Nanobody recognition of a putative quinol monooxygenase

A surface that mixes oily side chains with carboxylates poses a double problem: a binder has to shield the former from water without stranding the latter. The site considered here, on a putative quinol monooxygenase from Phaeobacter, set leucine, methionine and phenylalanine among glutamates across helices and strands. All structures were modeled, and every effect on binding should be read as a prediction drawn from them, not a measurement.

Target sequence: MQEAIIVTIKPIRETREAIISMLKEMIRKTQDFPGCLTARFLDSQDRKELVIFQVWDSSEALEAYLTWRAERGDFMQINDYIEEEQVFRTYSVLV

Starting nanobody: DVQLVESGGGLVQPGGSLRLSCAASESISGIILMAWYRQGPGEQRELVAVIGILGRAKYADSVKGRFTISRDNAKNMVYLLMSNLRPEDTAVYYCNRVPPGPWGQGTQVTVSS

Backbone model:
Amino acid sequence: MQEAIIVTIKPIRETREAIISMLKEMIRKTQDFPGCLTARFLDSQDRKELVIFQVWDSSEALEAYLTWRAERGDFMQINDYIEEEQVFRTYSVLV
Amino acid sequence: DVQLVESGGGLVQPGGSLRLSCAASESISGIILMAWYRQGPGEQRELVAVIGILGRAKYADSVKGRFTISRDNAKNMVYLLMSNLRPEDTAVYYCNRVPPGPWGQGTQVTVSS
């Protein structure tokens, strides 16, 4: 079953451009990871919120991806650039 | 918000063992990846171990062969069994999902010679 992720990030104003540059590069690599069907990086209209939207072909592919990011330390790397911990939600894809 | 409460830390001699527990306020059965992290004095928080919903675990090189992560979805618990503890394992230990949500208070592990 396909799985979706929505990640919501509130960037620190003073370093907003730095985290955007960092996440753009990370998401481009996500797009090439085995089992990734789509990965998009979005900005809110008021520029106070960033959203990462991903769809994976299986929960196994998503688990492998998250393990790879965690082993690299990538999630801890962004902590200095965000106002609070990111909100992470997963969904089963129905259509 | 999933709230996470870590427990089971303490003072232990080198070579000793501890079992850390992480109680979740909500079901973890749908959380794809759970993890233990630790933060030593003056250090950054580092990944110690991860465990997937399918039971596959991976460990940091510094703890491989000595630590075992497990999860009990029925009890909403994650565990870290630590064996052959060394002074460099001294840290506050935290559990979280991956990617991390809000951090709990952690549990202090002190390995004293």

Residues were numbered sequentially along each chain, without an antibody numbering scheme. Each step altered the current lead, initially the starting nanobody, and was compared with it.

Step 1. Four substitutions, I to Q at position 32, V to E at 50, R to L at 97 and P to T at 99, scored far below the starting design. Binder I32 in CDR1 had rested on target L62 and E63, and framework V50 had grazed target T67. In CDR3, R97 and P99 had shared target F88, with P99 also covering L66 and F75. The variant could not be placed reliably, so lost nonpolar packing was only a possible cause.

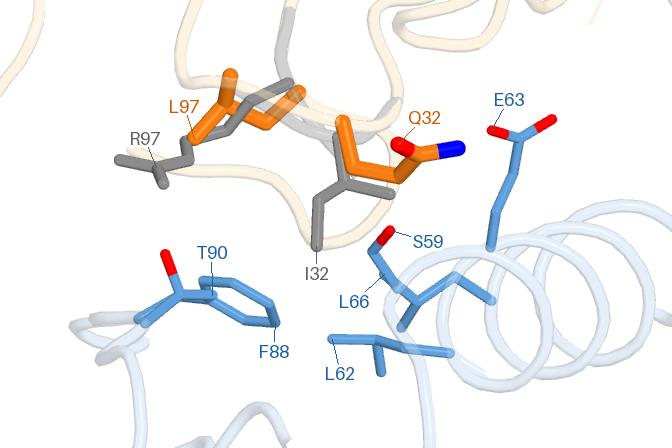
I to Q at 32 and R to L at 97 are overlaid on the earlier pose near target L62, E63 and F88, with old side chains gray, new ones orange and target residues blue. Here and below, any dashes link polar atoms that lie close in one sampled model; the text follows the consensus of the predictions, so the two can differ.

Step 2. With I to Y at position 32 and G to T at 101, predicted binding was essentially unchanged. The tyrosine retained target L62 and E63, reached S59, L66 and T90, and hydrogen-bonded to E3. Binder G101 in CDR3 had skimmed target E85, whereas threonine found no consistent partner. The wider contact brought no net benefit, and the pair was dropped.

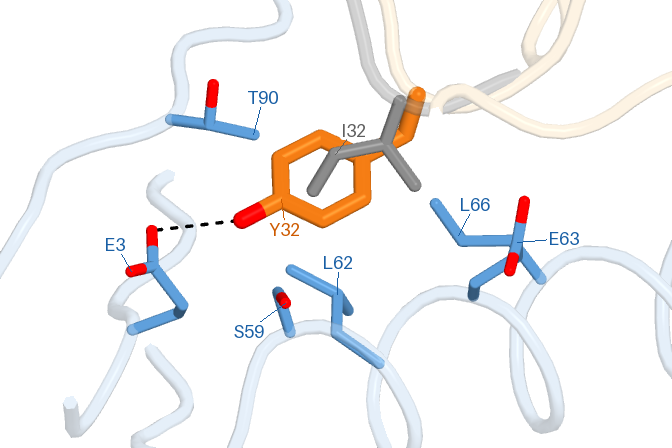
I to Y at 32 is shown among target E3, S59, L62, E63, L66 and T90.

Step 3. Combining G to N at position 52 with P to Y at 100 weakened predicted binding. Binder G52 in CDR2 had lain at the edge of target E63, and P100 in CDR3 against target F75. No dependable pose emerged to show which larger side chain was at fault, and neither was kept.

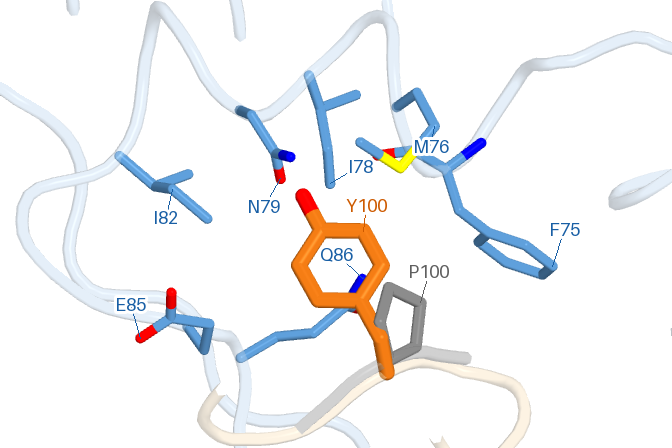
P to Y at 100 is overlaid on the earlier pose near target F75, N79 and Q86.

Step 4. The substitution L to M at position 33 was inferior by the score and was discarded. This CDR1 leucine had leaned on target L66 and T67. Methionine is similarly nonpolar but unbranched and more flexible, so shape may have mattered, although the variant's placement was uncertain.

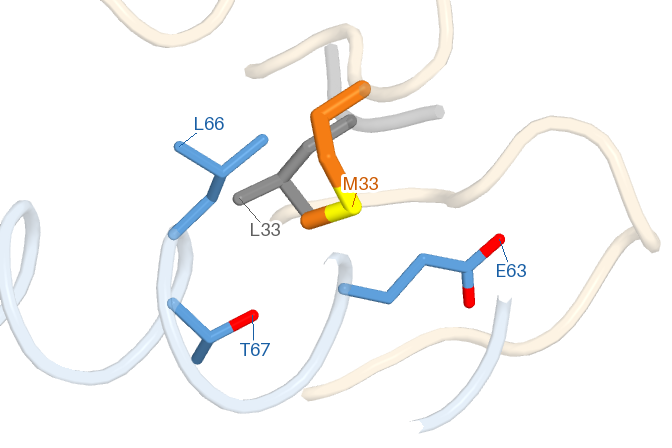
L to M at 33 appears beside target E63, L66 and T67.

Step 5. A variant with G to D at position 52 was predicted to bind far more weakly and was set aside. It gave no trustworthy pose. A carboxylate beside target E63, which the glycine had just brushed, would plausibly be repelled. Crowding or lost backbone freedom would also fit both this result and the asparagine in step 3.

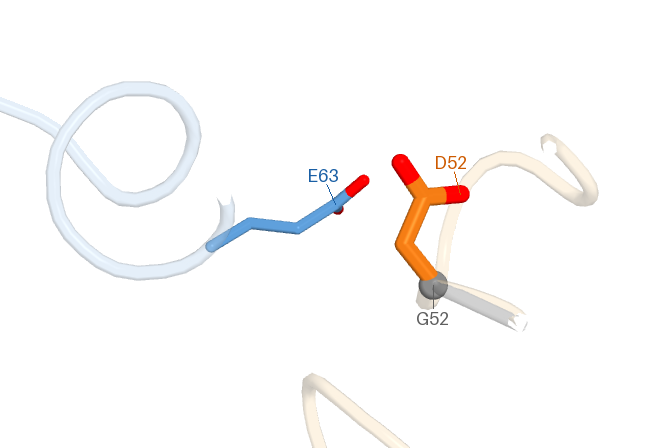
G to D at 52 is overlaid on the earlier pose beside target E63.

Step 6. Changing I to R at position 53 strengthened predicted binding, and this variant became the current lead. The CDR2 isoleucine had scarcely reached target E63, while arginine formed a salt bridge with target E3 and a hydrogen bond to S59. Its long, cationic side chain apparently suited this acidic patch.

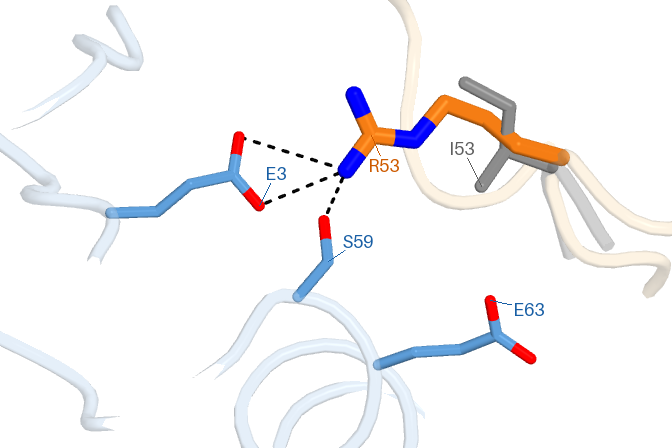
I to R at 53 is shown with target E3, S59 and E63.

Step 7. Together, V to M at position 98 and P to F at 100 scored about level with the current lead and were not retained. Both CDR3 positions stayed on target F75. Methionine added target A70, and phenylalanine added V7, I78, I82 and Q86, with a backbone hydrogen bond to the last. Binder L33 and P102 lost target T67 and E85, respectively, perhaps offsetting the extra packing.

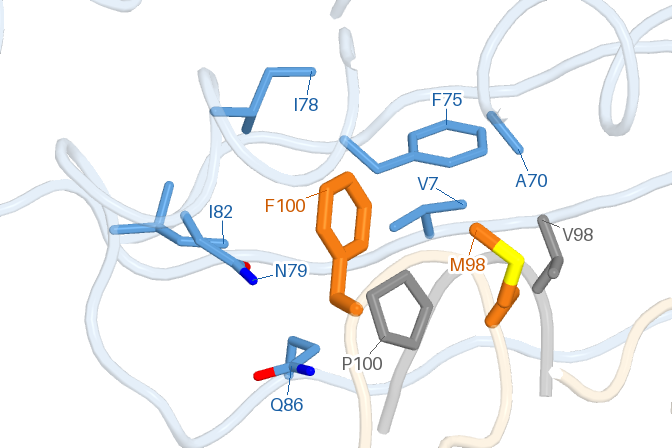
P to F at 100 and V to M at 98 appear with target V7, A70, F75, I82 and Q86.

Step 8. The substitution L to S at position 54 was superior by the score and was carried forward. The CDR2 leucine had lacked a stable partner, but serine hydrogen-bonded to target E63 through both side chain and backbone. Binder R53 gained a backbone bond to the same glutamate while losing its bond to target S59. Satisfying the carboxylate probably outweighed this loss and some reduced packing by binder L33 and L47.

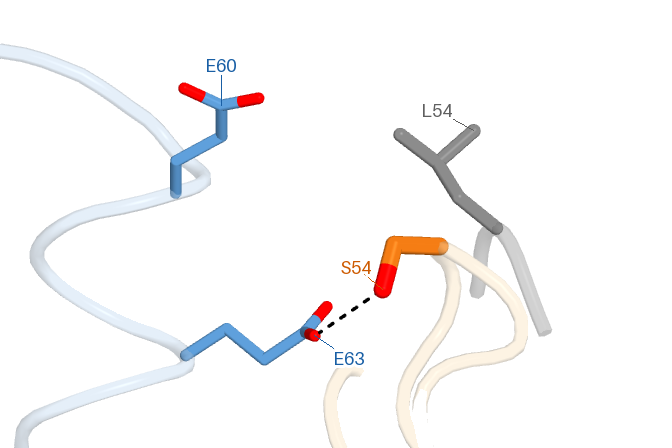
L to S at 54 is drawn beside target E60 and E63.

Step 9. Changing G to V at position 101 made no appreciable difference to predicted binding. Valine, like glycine, only skirted target E85, although binder P102 now settled against that residue. The added bulk seemed to find little to cover, and the current lead stood.

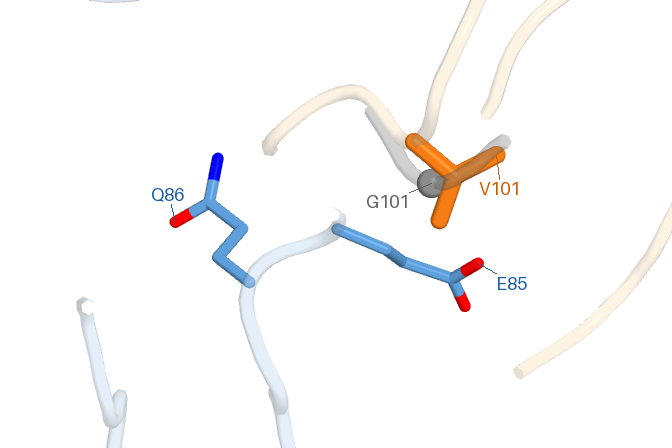
G to V at 101 is shown near target E85 and Q86.

Step 10. A variant combining G to R at position 30, V to L at 98, P to D at 100 and P to K at 102 scored above the current lead and replaced it. In CDR1, position 30 gave up a marginal contact with target T90. In CDR3, position 98 remained on target F75, position 100 moved from F75 to Q86 and F88, and position 102 lay more fully against E85. Lysine may have complemented that glutamate's charge, but no substitution could be credited separately.

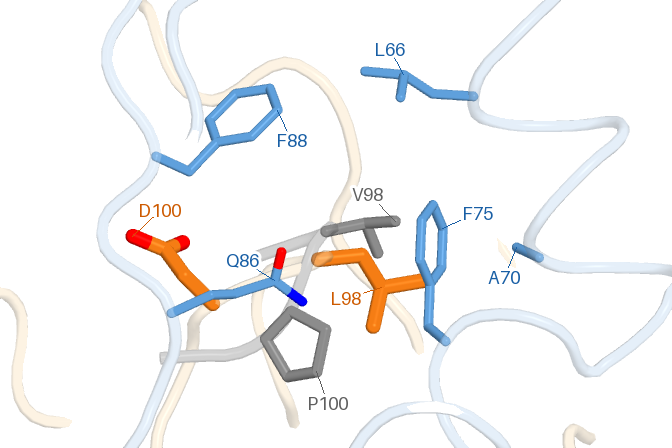
P to D at 100 and V to L at 98 appear with target F75, Q86 and F88.

Step 11. Predicted binding was far weaker after R to D at position 53, so arginine stayed. The backbone hydrogen bond to target E63 survived, but the salt bridge to target E3 disappeared. The reversal probably also introduced repulsion from these glutamates.

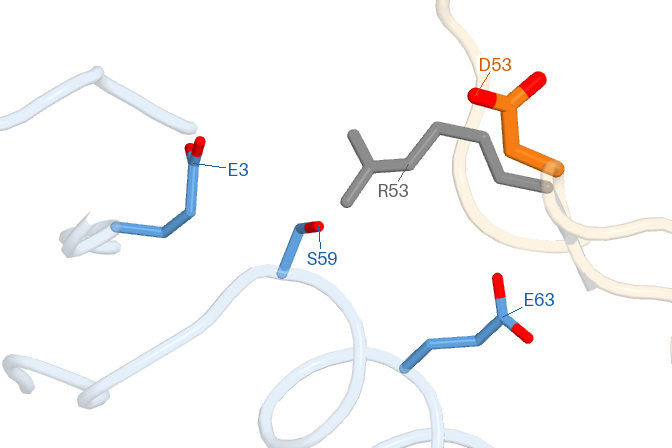
R to D at 53 is shown with target E3, S59 and E63.

Step 12. Reverting R to I at position 53 and L to V at 98 left the score about the same, and the current lead was kept. Isoleucine lost the bridge to target E3 but preserved the backbone bond to E63, and valine still met target F75. Binder L33 and P99 gained packing, while D100 traded target Q86 and F88 for a hydrogen bond to N79. The bridge thus appeared dispensable here, suggesting that the negative charge had done much of the harm in step 11.

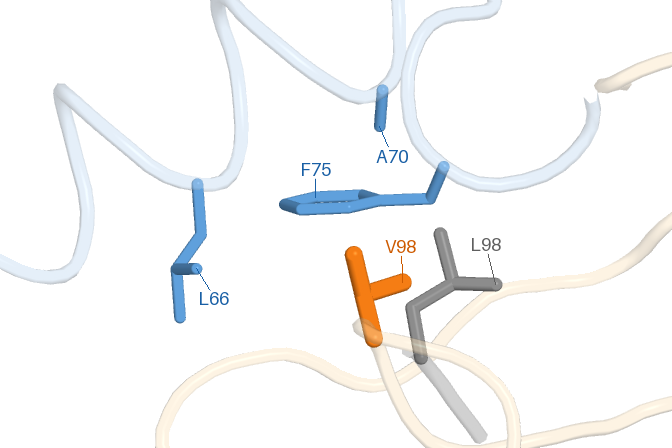
L to V at 98 is drawn near target L66, A70 and F75.

Step 13. With R to P at position 30 and G to V at 101, the nanobody was predicted to bind more tightly and became the current lead. Proline lightly touched target T90, where arginine had held no lasting contact. Position 101 left the fringe of target E85 to pack against F75 and form a backbone hydrogen bond to N79. Binder P99 gained a backbone bond to target Q86, and I32 and R97 added packing, though framework R45 lost target M76. The same valine had been neutral in step 9, so any benefit from it probably depended on the altered CDR3 or on P30.

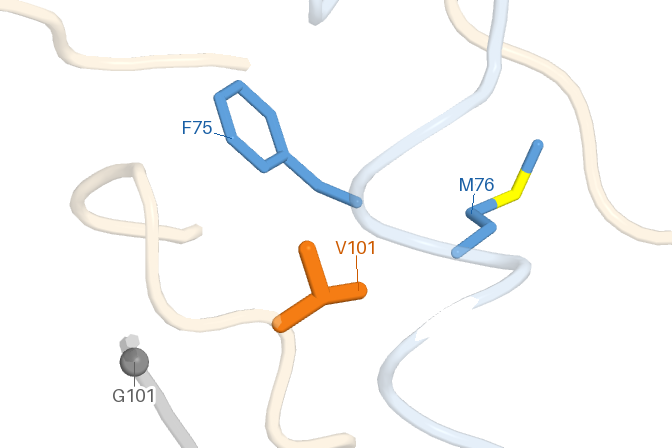
G to V at 101 is shown near target F75 and M76, with the old binder overlaid on the new pose.

Step 14. The pair R to I at position 53 and D to P at 100 was greatly inferior by the score and was rejected. Position 53 lost its polar links to target E3, S59 and E63, and binder S54 also stopped bonding to E63. Proline returned to target F75, giving up aspartate's packing on E85, Q86 and F88 and its hydrogen bond to the Q86 backbone. Since isoleucine had been tolerated in step 12, the damage plausibly came from losing D100 or from disturbing both loops together.

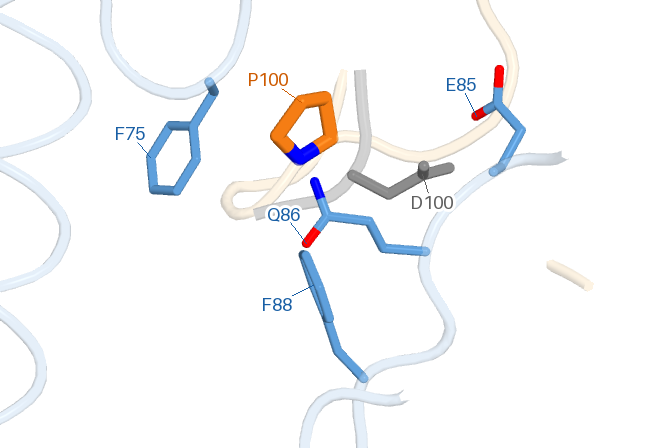
D to P at 100 appears among target F75, E85, Q86 and F88.

Step 15. Introducing K to E at position 58 and P to Q at 99 made predicted binding much weaker, and neither was adopted. The CDR2 lysine had been loosely adjacent to target T67 and E71; glutamate pressed on T67 and brought a like charge near E71. Glutamine kept target F88 but lost proline's contact with F75 and its backbone bond to Q86. Repulsion and poorer aromatic packing could each have contributed.

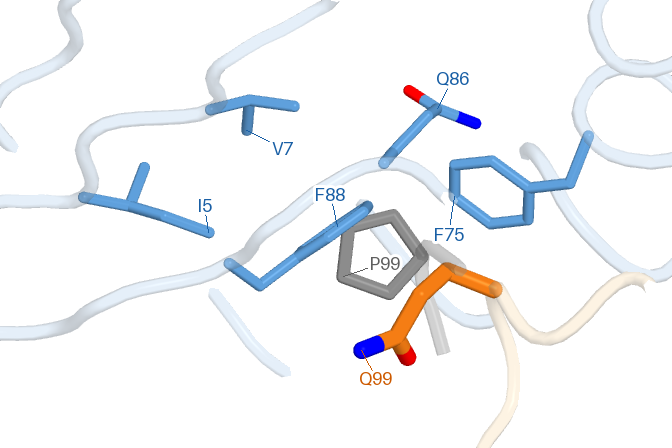
P to Q at 99 is shown with target I5, V7, F75, Q86 and F88.

Step 16. The substitutions I to V at position 32 and L to T at 98 scored below the current lead, which remained in place. The shorter valine held target E63 and L66 but no longer reached L62 or T90. Threonine still met target F75, though with a more polar surface, and binder P99 and D100 lost their hydrogen bonds to target Q86. Either substitution might have loosened the fit.

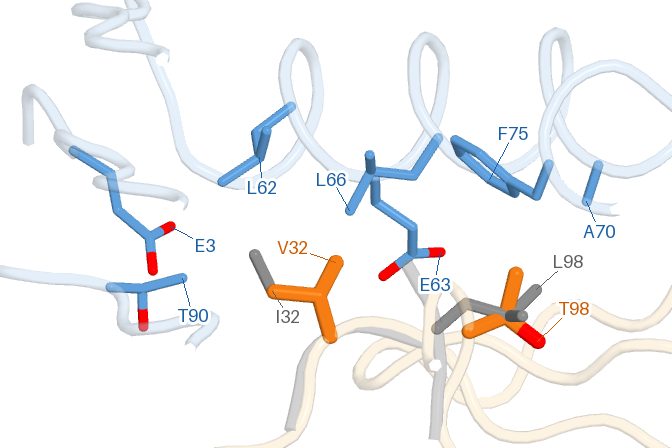
I to V at 32 and L to T at 98 appear with target L62, E63, L66, F75 and T90.

The best design was that of step 13, which scored far above the start and had a confidently modeled interface. It carried P30, R53, S54, L98, D100, V101 and K102.

Final nanobody: DVQLVESGGGLVQPGGSLRLSCAASESISPIILMAWYRQGPGEQRELVAVIGRSGRAKYADSVKGRFTISRDNAKNMVYLLMSNLRPEDTAVYYCNRLPDVKWGQGTQVTVSS

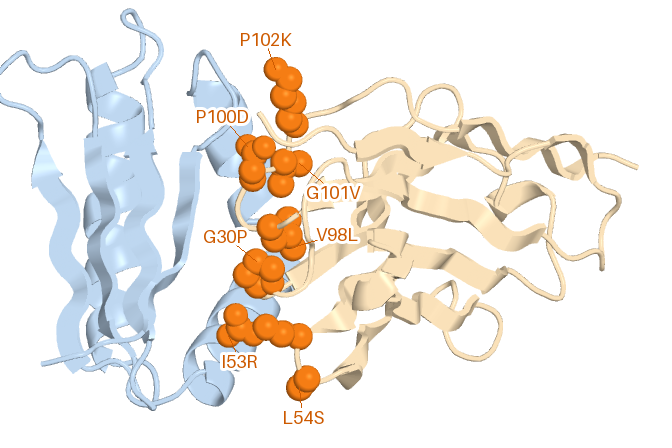
The whole final complex has the target in pale blue and the binder in pale orange, with side chains that differ from the start as orange spheres.

The predictions favored a polar CDR2 facing the target's acidic patch. Arginine at 53 for target E3 and serine at 54 for target E63 had the clearest support, each having helped as a single substitution, although the salt bridge was dispensable in one setting. In CDR3 they favored nonpolar L98, P99 and V101 around target F75, with R97, P99 and D100 against F88, K102 against E85, and hydrogen bonds to N79 and Q86; this evidence came mostly from combined substitutions. Branched I32 and L33 in CDR1 covered the helix bearing target L66, while framework Y37 and W103, never varied, covered target M76.

The predictions disfavored acidic residues at binder positions 52 and 53, and possibly 58, as well as methionine at 33. With less certainty, they favored keeping glycine at 52 and proline at 99. Larger aromatic side chains at 32 or 100 brought no predicted gain in the combinations tried, even when they touched more of the target.